Target: TsaE, the tRNA threonylcarbamoyladenosine biosynthesis protein from a Thiotrichales bacterium: MQQLGATLALAIPKDKVTVIFLHGDLGAGKTTLVQGFIKALGYTGNVTSPTYNLVTEYPSLTPAVYHFDLYRLNSPEELEFMGIRDYFVSSSISLLEWPENGRGCLPVADIEITIAIQDISRVVNIKQL

Starting binder: MKLPEVGPIVFDPRTEEFTLQVIFDGDPEPYGASLSDADQRAFAQLAGDKLRVMFEMARRLRQ

Folding the sequences together gives this model.
């Protein structure tokens, strides 16, 4: 999963991709994919899912990366209060775990990734919209 | 673990969306063994080539 995240980070057209949605159940591998993505862009620290802060920022990367986890979002209106629209700029990439919890307050994703657990397998669909 | 499967690029003409599927057989993630360095490079090459082709196909569709 980390290597898929790294491969994606190196393959995407960074001037055209701004918003990536990550779908999948708890433990499916969303955060592991994000770790690979962020590390492939040169980040050397620990990459963990933001829990109560909703976002972790990686502004030193080129492009800048923002990692959202909306699992604990109480209402989509919280996104307005945090100024989430300021993150969705063409010079950045936003990776959103649990984007369904922000429905109505999120832009259209450029890429949607779905990680499904099927018996002993994990099936990853990478969709370009 | 064995090398993940990288499927064909699929286009849906209704939605105009491209999809690539990657399948990890066995439990590859939290407590399983990693791919060897050689296998990681082979996977990165295969998946990377497919992703770049898919993104180029999408770019041409939007022109």
């Amino acid at each position: 999963m980390q290597q898929l995240g790294a491969t994606l980070a190196l393959a995407i057209p960074k001037d055209k991709v701004t918003v990536i949605f990550l779908h999948g159940d708890l433990g499916a591998g969303k955060t592991t994919l994000v770790q690979g993505f962020i590390k492939a862009l040169g980040y050397t620290g620990n990459v963990t899912s933001p829990t109560y802060n909703l976002v972790t920022e990686y502004p030193s990367l080129t492009p800048a990366v923002y990692h959202f986890d909306l699992y604990r979002l109480n209402s989509p209106e919280e996104l307005e209060f945090m100024g989430i629209r300021d993150y969705f700029v063409s010079s950045s990439i936003s990776l959103l775990e649990w984007p369904e919890n922000g429905r109505g307050c999120l832009p259209v994703a450029d890429i949607e990734i779905t990680i499904a657990i099927q018996d002993i397998s994990r099936v990853v669909n990478i969709k370009q919209l | 673990m064995k090398l993940p499967e990288v499927g064909p690029i699929v286009f849906d003409p209704r939605t105009e969306e491209f999809t690539l599927q990657v399948i990890f057989d066995g439990d590859p993630e939290p407590y399983g063994a990693s791919l060897s360095d050689a296998d990681q490079r082979a996977f990165a090459q295969l998946a990377g080539d497919k992703l770049r082709v898919m993104f180029e196909m999408a770019r041409r569709l939007r022109q």

Everything reported here, structures and binding outcomes alike, was computed from modelled complexes of the two proteins; none of it was measured.

## Step 1: D25I and A44F

The starting design was the first parent. Its D25, in a loop at the end of a strand, hydrogen-bonded to the target's S121. Its A44, on the helix, rested against the target's Q3. The mutations made D25 isoleucine and A44 phenylalanine.

Bottom line on D25I with A44F: improved binding, by prediction. Both were carried forward into the new parent. I25 gave up the hydrogen bond and sat against the target's I120, while F44 covered Q3 and also reached L4. The binder's K2 picked up contacts with Q118, S121 and V123. The likely reason is the added nonpolar surface, though the two mutations were never separated.

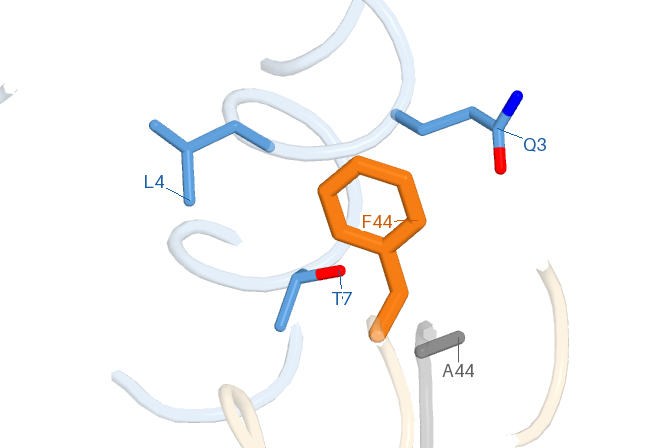
A44F in close-up, with the old side chain in gray, the new one in orange and the target's Q3, L4 and T7 in blue. Throughout, dashed lines are the polar contacts of just the one model drawn; the text follows the consensus of the predictions, so the two can differ.

## Step 2: I25L and G26P

Both mutations fell in the loop after the strand. In the parent, I25 lay against the target's I120, and G26 made a backbone-to-backbone hydrogen bond with the same residue. They became leucine and proline.

As a result of I25L and G26P, affinity toward the target was predicted to be neither gained nor lost, so the parent stayed. L25 touched I120 and S121. P26 lost the hydrogen bond but settled against R122. Proline's ring offers nonpolar surface that glycine lacks, which may have paid for the missing bond.

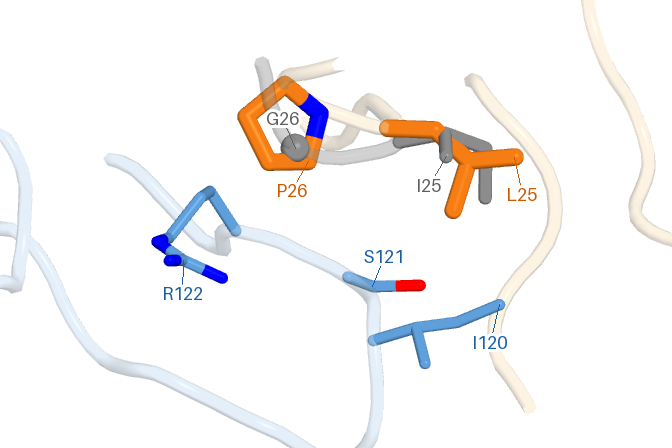
I25L and G26P beside the target's I120, S121 and R122.

## Step 3: L20K, V22R and I25P

L20 and V22 sat on the binder's edge strand, where their backbones hydrogen-bonded with the target's I126 and V124. I25 followed in the loop, against I120. The mutations put lysine at 20, arginine at 22 and proline at 25.

Were the binder to carry L20K, V22R and I25P, its affinity would be expected to fall steeply. The parent stayed. The model found no binding arrangement it could trust, so there are no new contacts to read. Two positive charges placed in a strand that runs along largely nonpolar target residues are a plausible cause, but I25P could have contributed.

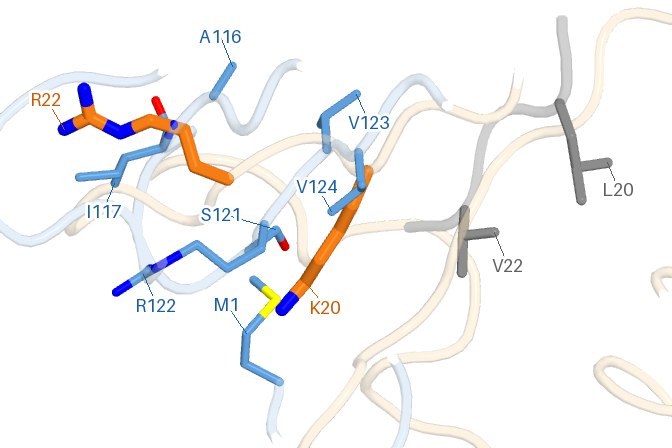
V22R and L20K laid onto the parent's pose, near the target's M1, A116, I117, S121, R122, V123 and V124.

## Step 4: M1I, F24V and R59F

M1, at the binder's start, touched the target's I120. F24, on the strand, covered the target's M1, L4, R122 and V124 and held a backbone hydrogen bond with R122. R59, late in the helix, formed a salt bridge with D15. They became isoleucine, valine and phenylalanine.

M1I, F24V and R59F, applied to this binder, were predicted to yield one equivalent to the parent, which was kept. V24 held the backbone bond but covered only the target's M1. I1 just grazed D119, and F59 found no lasting partner. The binder's V22 moved onto L4, which perhaps made up for some of the surface lost at 24.

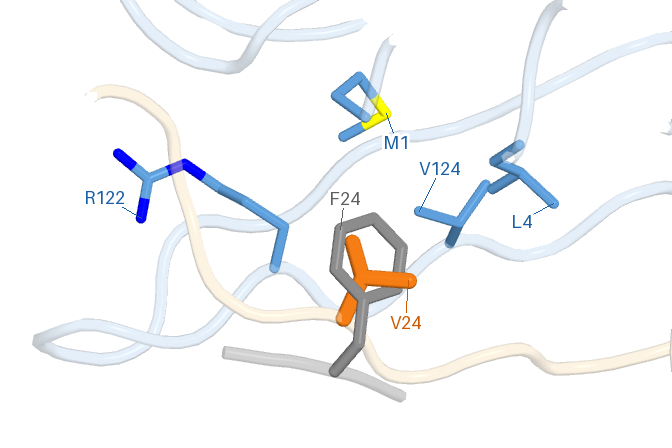
F24V beside the target's M1, L4, R122 and V124.

## Step 5: I25F, Q40N and F55L

I25 again lay against the target's I120. Q40, on the helix, touched Q3. F55, also on the helix, filled a broad nonpolar patch made by L8, A11, I12, P13 and I111, and reached Q128. The mutations were to phenylalanine, asparagine and leucine.

Bottom line on I25F, Q40N and F55L: predicted binding was unaffected, and the parent stayed. F25 only skimmed I120 and S121, and N40 lost its contact. L55 kept A11, I12 and Q128 but let go of the rest. Leucine is smaller than phenylalanine yet still nonpolar, which probably suited the patch well enough.

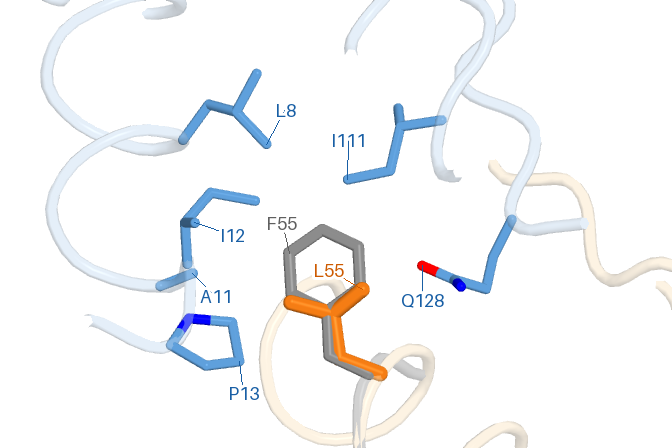
F55L against the target's L8, A11, I12, P13, I111 and Q128.

## Step 6: E17K, I23L and Y31F

E17, on the strand, formed a salt bridge with the target's K127 and lay against L129. I23, further along the strand, sat on V123. Y31, in a loop, had no lasting contact with the target. The mutations made them lysine, leucine and phenylalanine.

As a result of E17K, I23L and Y31F, a large loss of affinity was predicted, and the parent stayed. K17 still touched L129, but the salt bridge was gone. L23 made only glancing contact with S121, R122 and V123, and F31 remained without a partner. Lysine facing the target's lysine sets like charges against each other, the likeliest problem here.

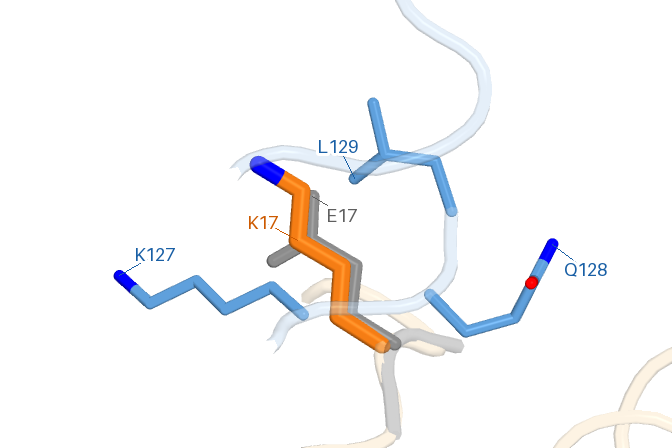
E17K beside the target's K127, Q128 and L129.

## Step 7: L20F, F44L and R62V

L20 contributed its backbone hydrogen bond with the target's I126. F44 covered Q3 and L4 from the helix. R62, near the binder's end, used its side chain to hydrogen-bond to the backbone of L129. They became phenylalanine, leucine and valine.

Were the binder to carry L20F, F44L and R62V, its affinity would be expected to drop a long way. The parent stayed. F20 kept the backbone bond and even gained packing against I126. L44, however, held only Q3, and V62 touched nothing lasting. Valine's side chain cannot hydrogen-bond, so the lost anchor at L129 may explain part of the fall.

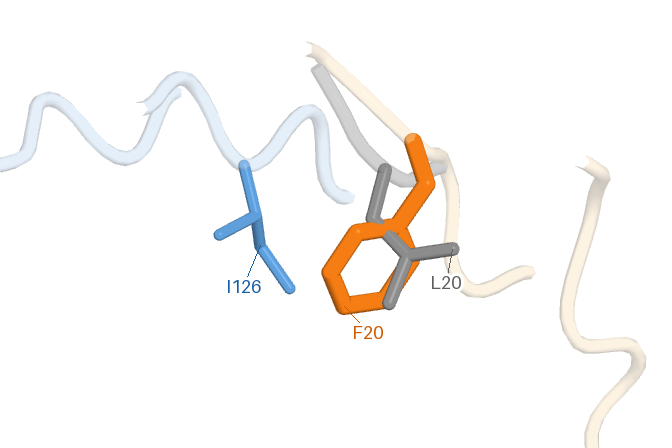
L20F beside the target's I126.

## Step 8: F18W, L51V and R62Q

F18 paired with the target's Q128 through its backbone. L51, mid-helix, lay against L8 and I126. R62 held the backbone of L129. The mutations were to tryptophan, valine and glutamine.

F18W, L51V and R62Q, applied to this binder, were predicted to yield a looser one, so the parent stayed. W18 kept its backbone bond and added packing on Q128. V51 traded I126 for A11, Q62 merely brushed Q128, and the binder's F55 lost L8. Glutamine is shorter than arginine and uncharged, so it may not have reached L129.

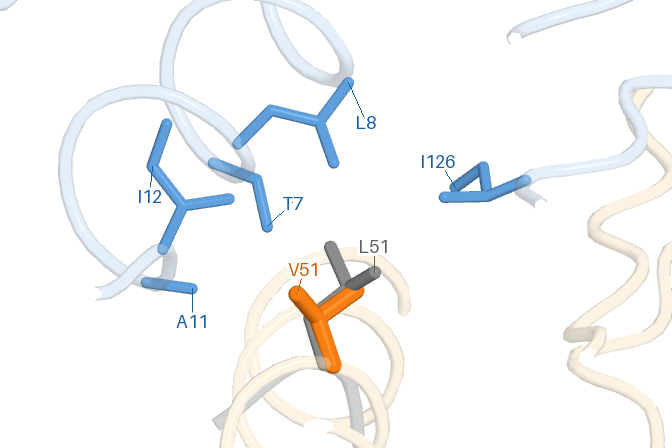
L51V among the target's T7, L8, A11, I12 and I126.

## Step 9: F18N, T19E and F44Y

F18 and F44 had the roles already described: a backbone bond with the target's Q128, and cover over Q3 and L4. T19, between E17 and Q21 on the strand, only skimmed N125, I126 and K127. They became asparagine, glutamate and tyrosine.

Bottom line on F18N, T19E and F44Y: much poorer binding, by prediction. The parent stayed. N18 kept the backbone bond, and its side chain added another to the backbone of Q128. E19 was as loosely placed as T19, and Y44 still covered Q3 and L4. These contacts do not explain so large a loss.

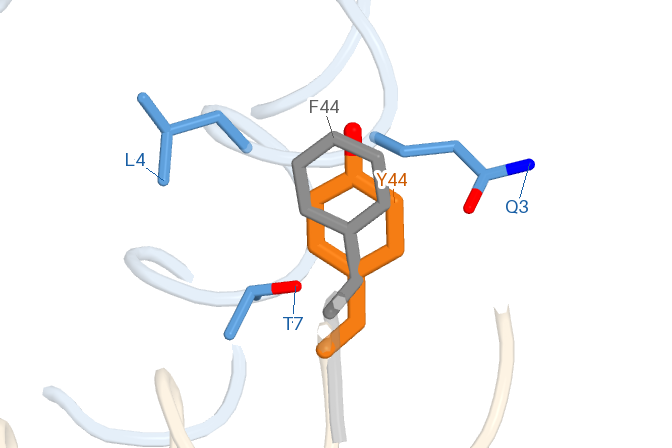
F44Y beside the target's Q3, L4 and T7.

## Step 10: M1D, I23A and R62N

M1 touched the target's I120, I23 lay on V123, and R62 hydrogen-bonded to the backbone of L129. The mutations made them aspartate, alanine and asparagine.

As a result of M1D, I23A and R62N, affinity toward the target was predicted to be lost, and the parent stayed. A23 still rested on V123, but D1 and N62 had no lasting contact. Each new side chain is smaller than the one it replaced, so reduced reach and coverage probably contributed.

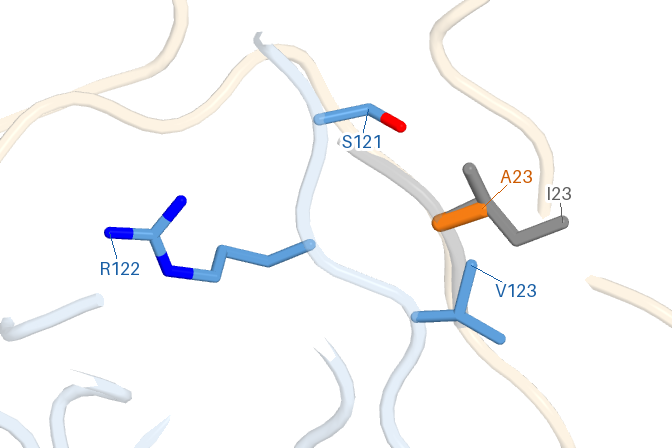
I23A beside the target's S121, R122 and V123.

## Step 11: Q40Y, F44L and R62I

Q40 and F44 both sat against the target's Q3 from the helix, with F44 also on L4. R62 held the backbone of L129. They became tyrosine, leucine and isoleucine.

Were the binder to carry Q40Y, F44L and R62I, its affinity would be expected to fall heavily. The parent stayed. Y40 kept Q3, L44 lost L4, and I62 lost its partner altogether. As in step 7, leucine at 44 came with a nonpolar residue at 62. Either the smaller side chain or the missing hydrogen bond could be to blame.

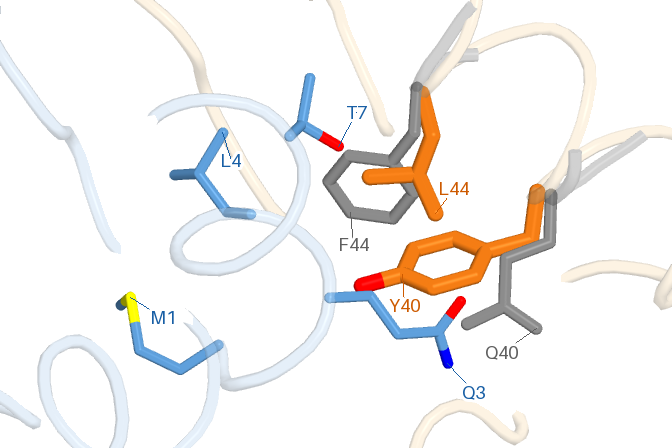
F44L and Q40Y beside the target's M1, Q3, L4 and T7.

## Step 12: F18G, I23M and G48D

F18 made its backbone bond with the target's Q128, and I23 lay on V123. G48, on the helix, came only lightly near T7 and A11. The mutations were to glycine, methionine and aspartate.

F18G, I23M and G48D, applied to this binder, were predicted to yield a far looser one. The parent stayed. G18 kept the backbone bond, M23 kept V123, and D48 was no closer to the target than G48 had been. The contacts leave the loss largely unexplained; glycine's flexibility may have unsettled the strand.

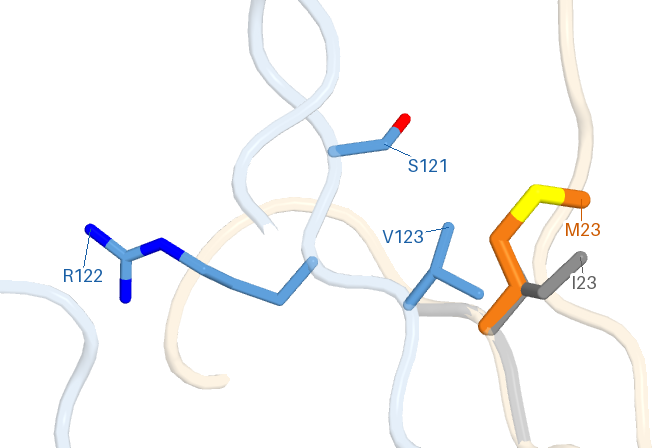
I23M beside the target's S121, R122 and V123.

## Step 13: Q21N, F24L and L51M

Q21, on the strand, hydrogen-bonded to the target's N125 and lay against V123. F24 covered M1, L4, R122 and V124 and held its backbone bond with R122. L51 sat on L8 and I126. They became asparagine, leucine and methionine.

Bottom line on Q21N, F24L and L51M: binding was predicted to be unaffected, and the parent stayed. N21 kept the hydrogen bond. L24 kept the backbone bond and the target's M1, while M51 spread over L4, T7, L8 and A11. All three replacements preserved the polar or nonpolar character of the original, which may be why they were tolerated.

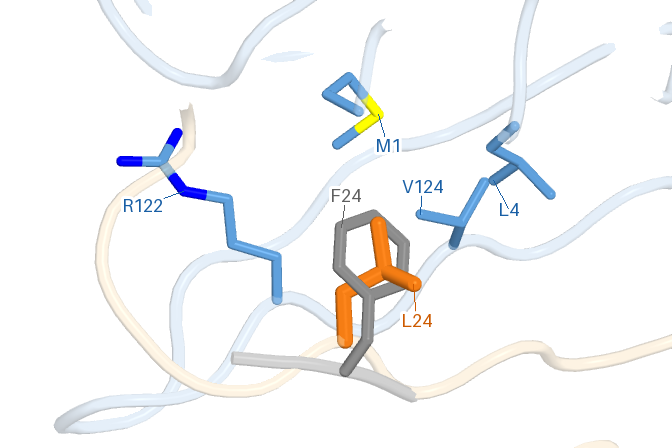
F24L beside the target's M1, L4, R122 and V124.

## Step 14: L20S, P30V and F55V

L20 had its backbone bond with the target's I126. P30, in a loop, had no lasting contact. F55 filled the patch around L8, A11, I12, P13 and I111 and touched Q128. The mutations made them serine, valine and valine.

As a result of L20S, P30V and F55V, a severe loss of affinity was predicted, and the parent stayed. No dependable placement on the target emerged, so nothing can be said about new contacts. Valine is much smaller than phenylalanine and would leave much of the patch uncovered, a likely but unisolated cause.

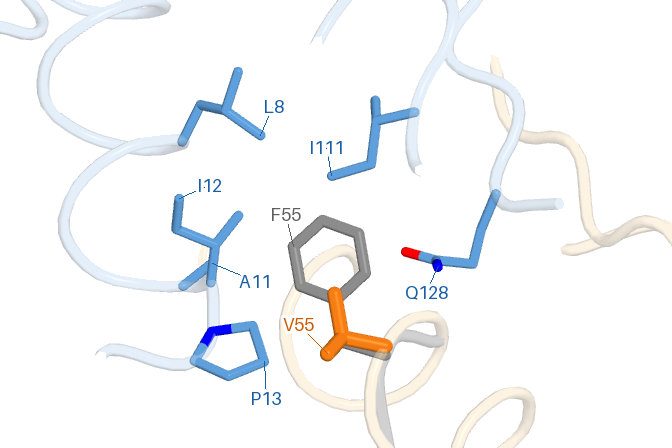
F55V against the target's L8, A11, I12, P13, I111 and Q128.

## Step 15: K2Y, V22F and F44H

K2, near the binder's start, lay against the target's Q118 and V123, with a backbone hydrogen bond to S121. V22 had its backbone bond with V124, and F44 covered Q3 and L4. They became tyrosine, phenylalanine and histidine.

Were the binder to carry K2Y, V22F and F44H, its affinity would be expected to fall dramatically. The parent stayed. Y2 lost its contacts, but F22 kept the backbone bond and added L4 and I126. H44 gave up L4 for Q3, A6 and T7, with a hydrogen bond to T7. Histidine is more polar than phenylalanine and may suit this spot less, but the new contacts make the result hard to explain.

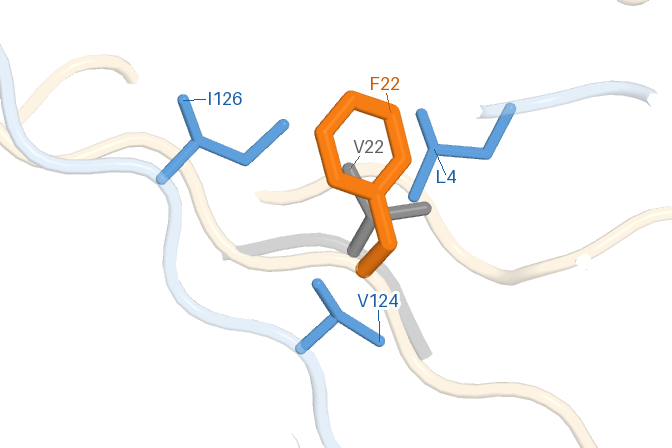
V22F beside the target's L4, V124 and I126.

## Step 16: K2Y and M54F

K2 had the same contacts with the target's Q118, S121 and V123. M54, on the helix, lay against I126. The mutations were to tyrosine and phenylalanine.

K2Y and M54F, applied to this binder, were predicted to yield a looser one, and the parent stayed. This time Y2 kept every contact K2 had made. F54 spread over I126, K127 and Q128, while the binder's L51 lost I126 and its F55 lost Q128. The bulkier phenylalanine may have crowded out its neighbours.

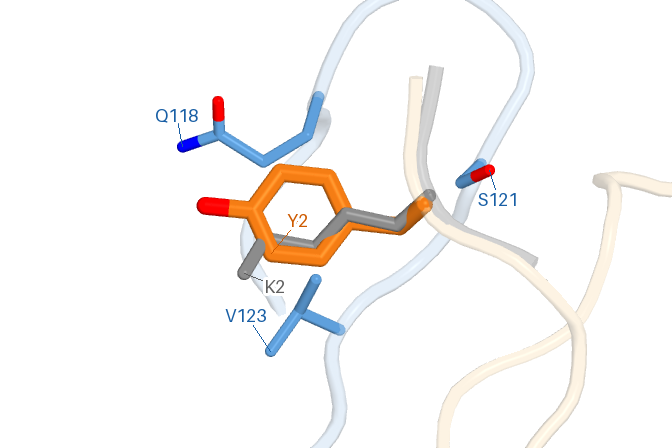
K2Y beside the target's Q118, S121 and V123.

## Step 17: G26P, L46E and M57R

G26 made its backbone bond with the target's I120. L46 and M57, both on the helix, had no lasting contact with the target. They became proline, glutamate and arginine.

Bottom line on G26P, L46E and M57R: improved binding, by prediction. All three were carried forward into a new parent. P26 lay against S121 and R122, and the binder's V22 gained packing on L4 and V124. K2 lost its contacts. E46 and R57 still touched nothing on the target, so any help from them would be indirect. G26P had made no difference alongside I25L in step 2, so the credit remains shared.

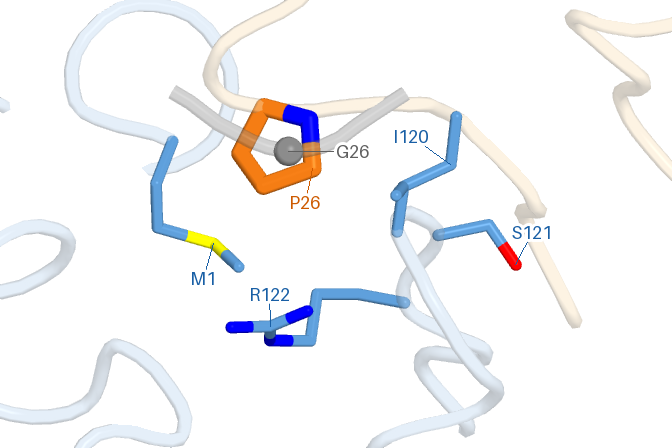
G26P beside the target's M1, I120, S121 and R122.

## Step 18: E16R, I25L and P28D

In the new parent, I25 lay against the target's I120 and S121. E16, at the start of the strand, and P28, in the loop, had no lasting contact. The mutations made them arginine, leucine and aspartate.

As a result of E16R, I25L and P28D, affinity toward the target was predicted to be lost, and the parent stayed. L25 kept both contacts, R16 and D28 made none, and P26 let go of S121. That small change hardly accounts for the result. I25L had been neutral beside G26P in step 2, which hints at the other two mutations without proving it.

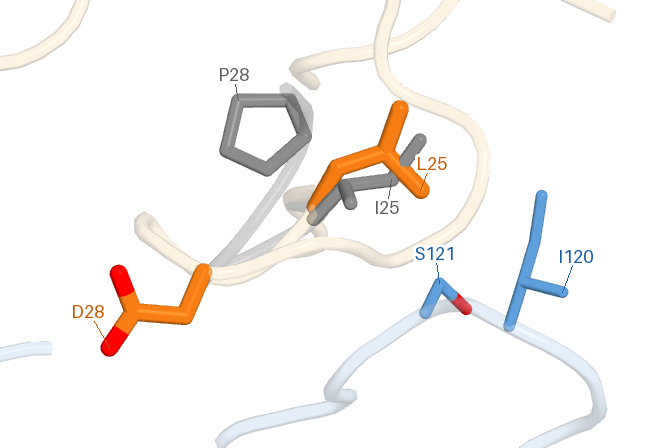
I25L and P28D beside the target's I120 and S121.

## The final design

The best design overall was the step 17 parent, carrying D25I, G26P, A44F, L46E and M57R. It was predicted to bind far better than the starting binder.

Final binder: MKLPEVGPIVFDPRTEEFTLQVIFIPDPEPYGASLSDADQRAFFQEAGDKLRVMFERARRLRQ

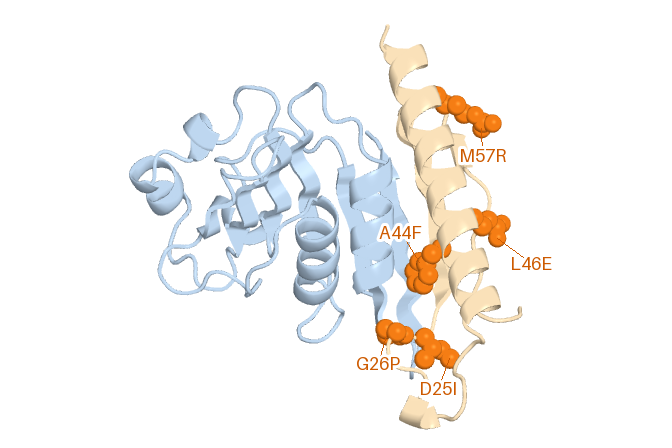
The whole final complex, with the target in pale blue, the binder in pale orange and the side chains that differ from the start as orange spheres.

## What this target wants from a binder

The predictions favor a binder that pairs an edge strand with the target's 122–128 stretch and lays a helix over its nonpolar surface.

On the strand, 18, 20, 22 and 24 supply backbone hydrogen bonds. Every set that changed 18, 20 or 22 lost ground, even when those bonds survived, so F18, L20 and V22 are best left alone. Position 24 accepted valine or leucine in neutral sets. E17 should stay acidic to face the target's K127, and I23 is best kept, since leucine, alanine and methionine all appeared in losing sets.

On the helix, the predictions favor phenylalanine at 44, over Q3 and L4; leucine, tyrosine and histidine all sat in losing sets. Position 55 needs a large nonpolar side chain: leucine passed in one set, while valine appeared in one that failed badly. Position 51 tolerated methionine. R62, which holds the backbone of L129, never appeared in a successful replacement set. R59's salt bridge with D15 looked dispensable.

In the loop, a nonpolar residue at 25 and proline at 26 fit the best design, but proline at 25 belonged to a failed set. K2's contacts seem optional, since the best design lacks them.

The main things to avoid are positive charge on the strand and lost bulk at 55. Most mutations were tested together, so these remain leads to be separated one at a time.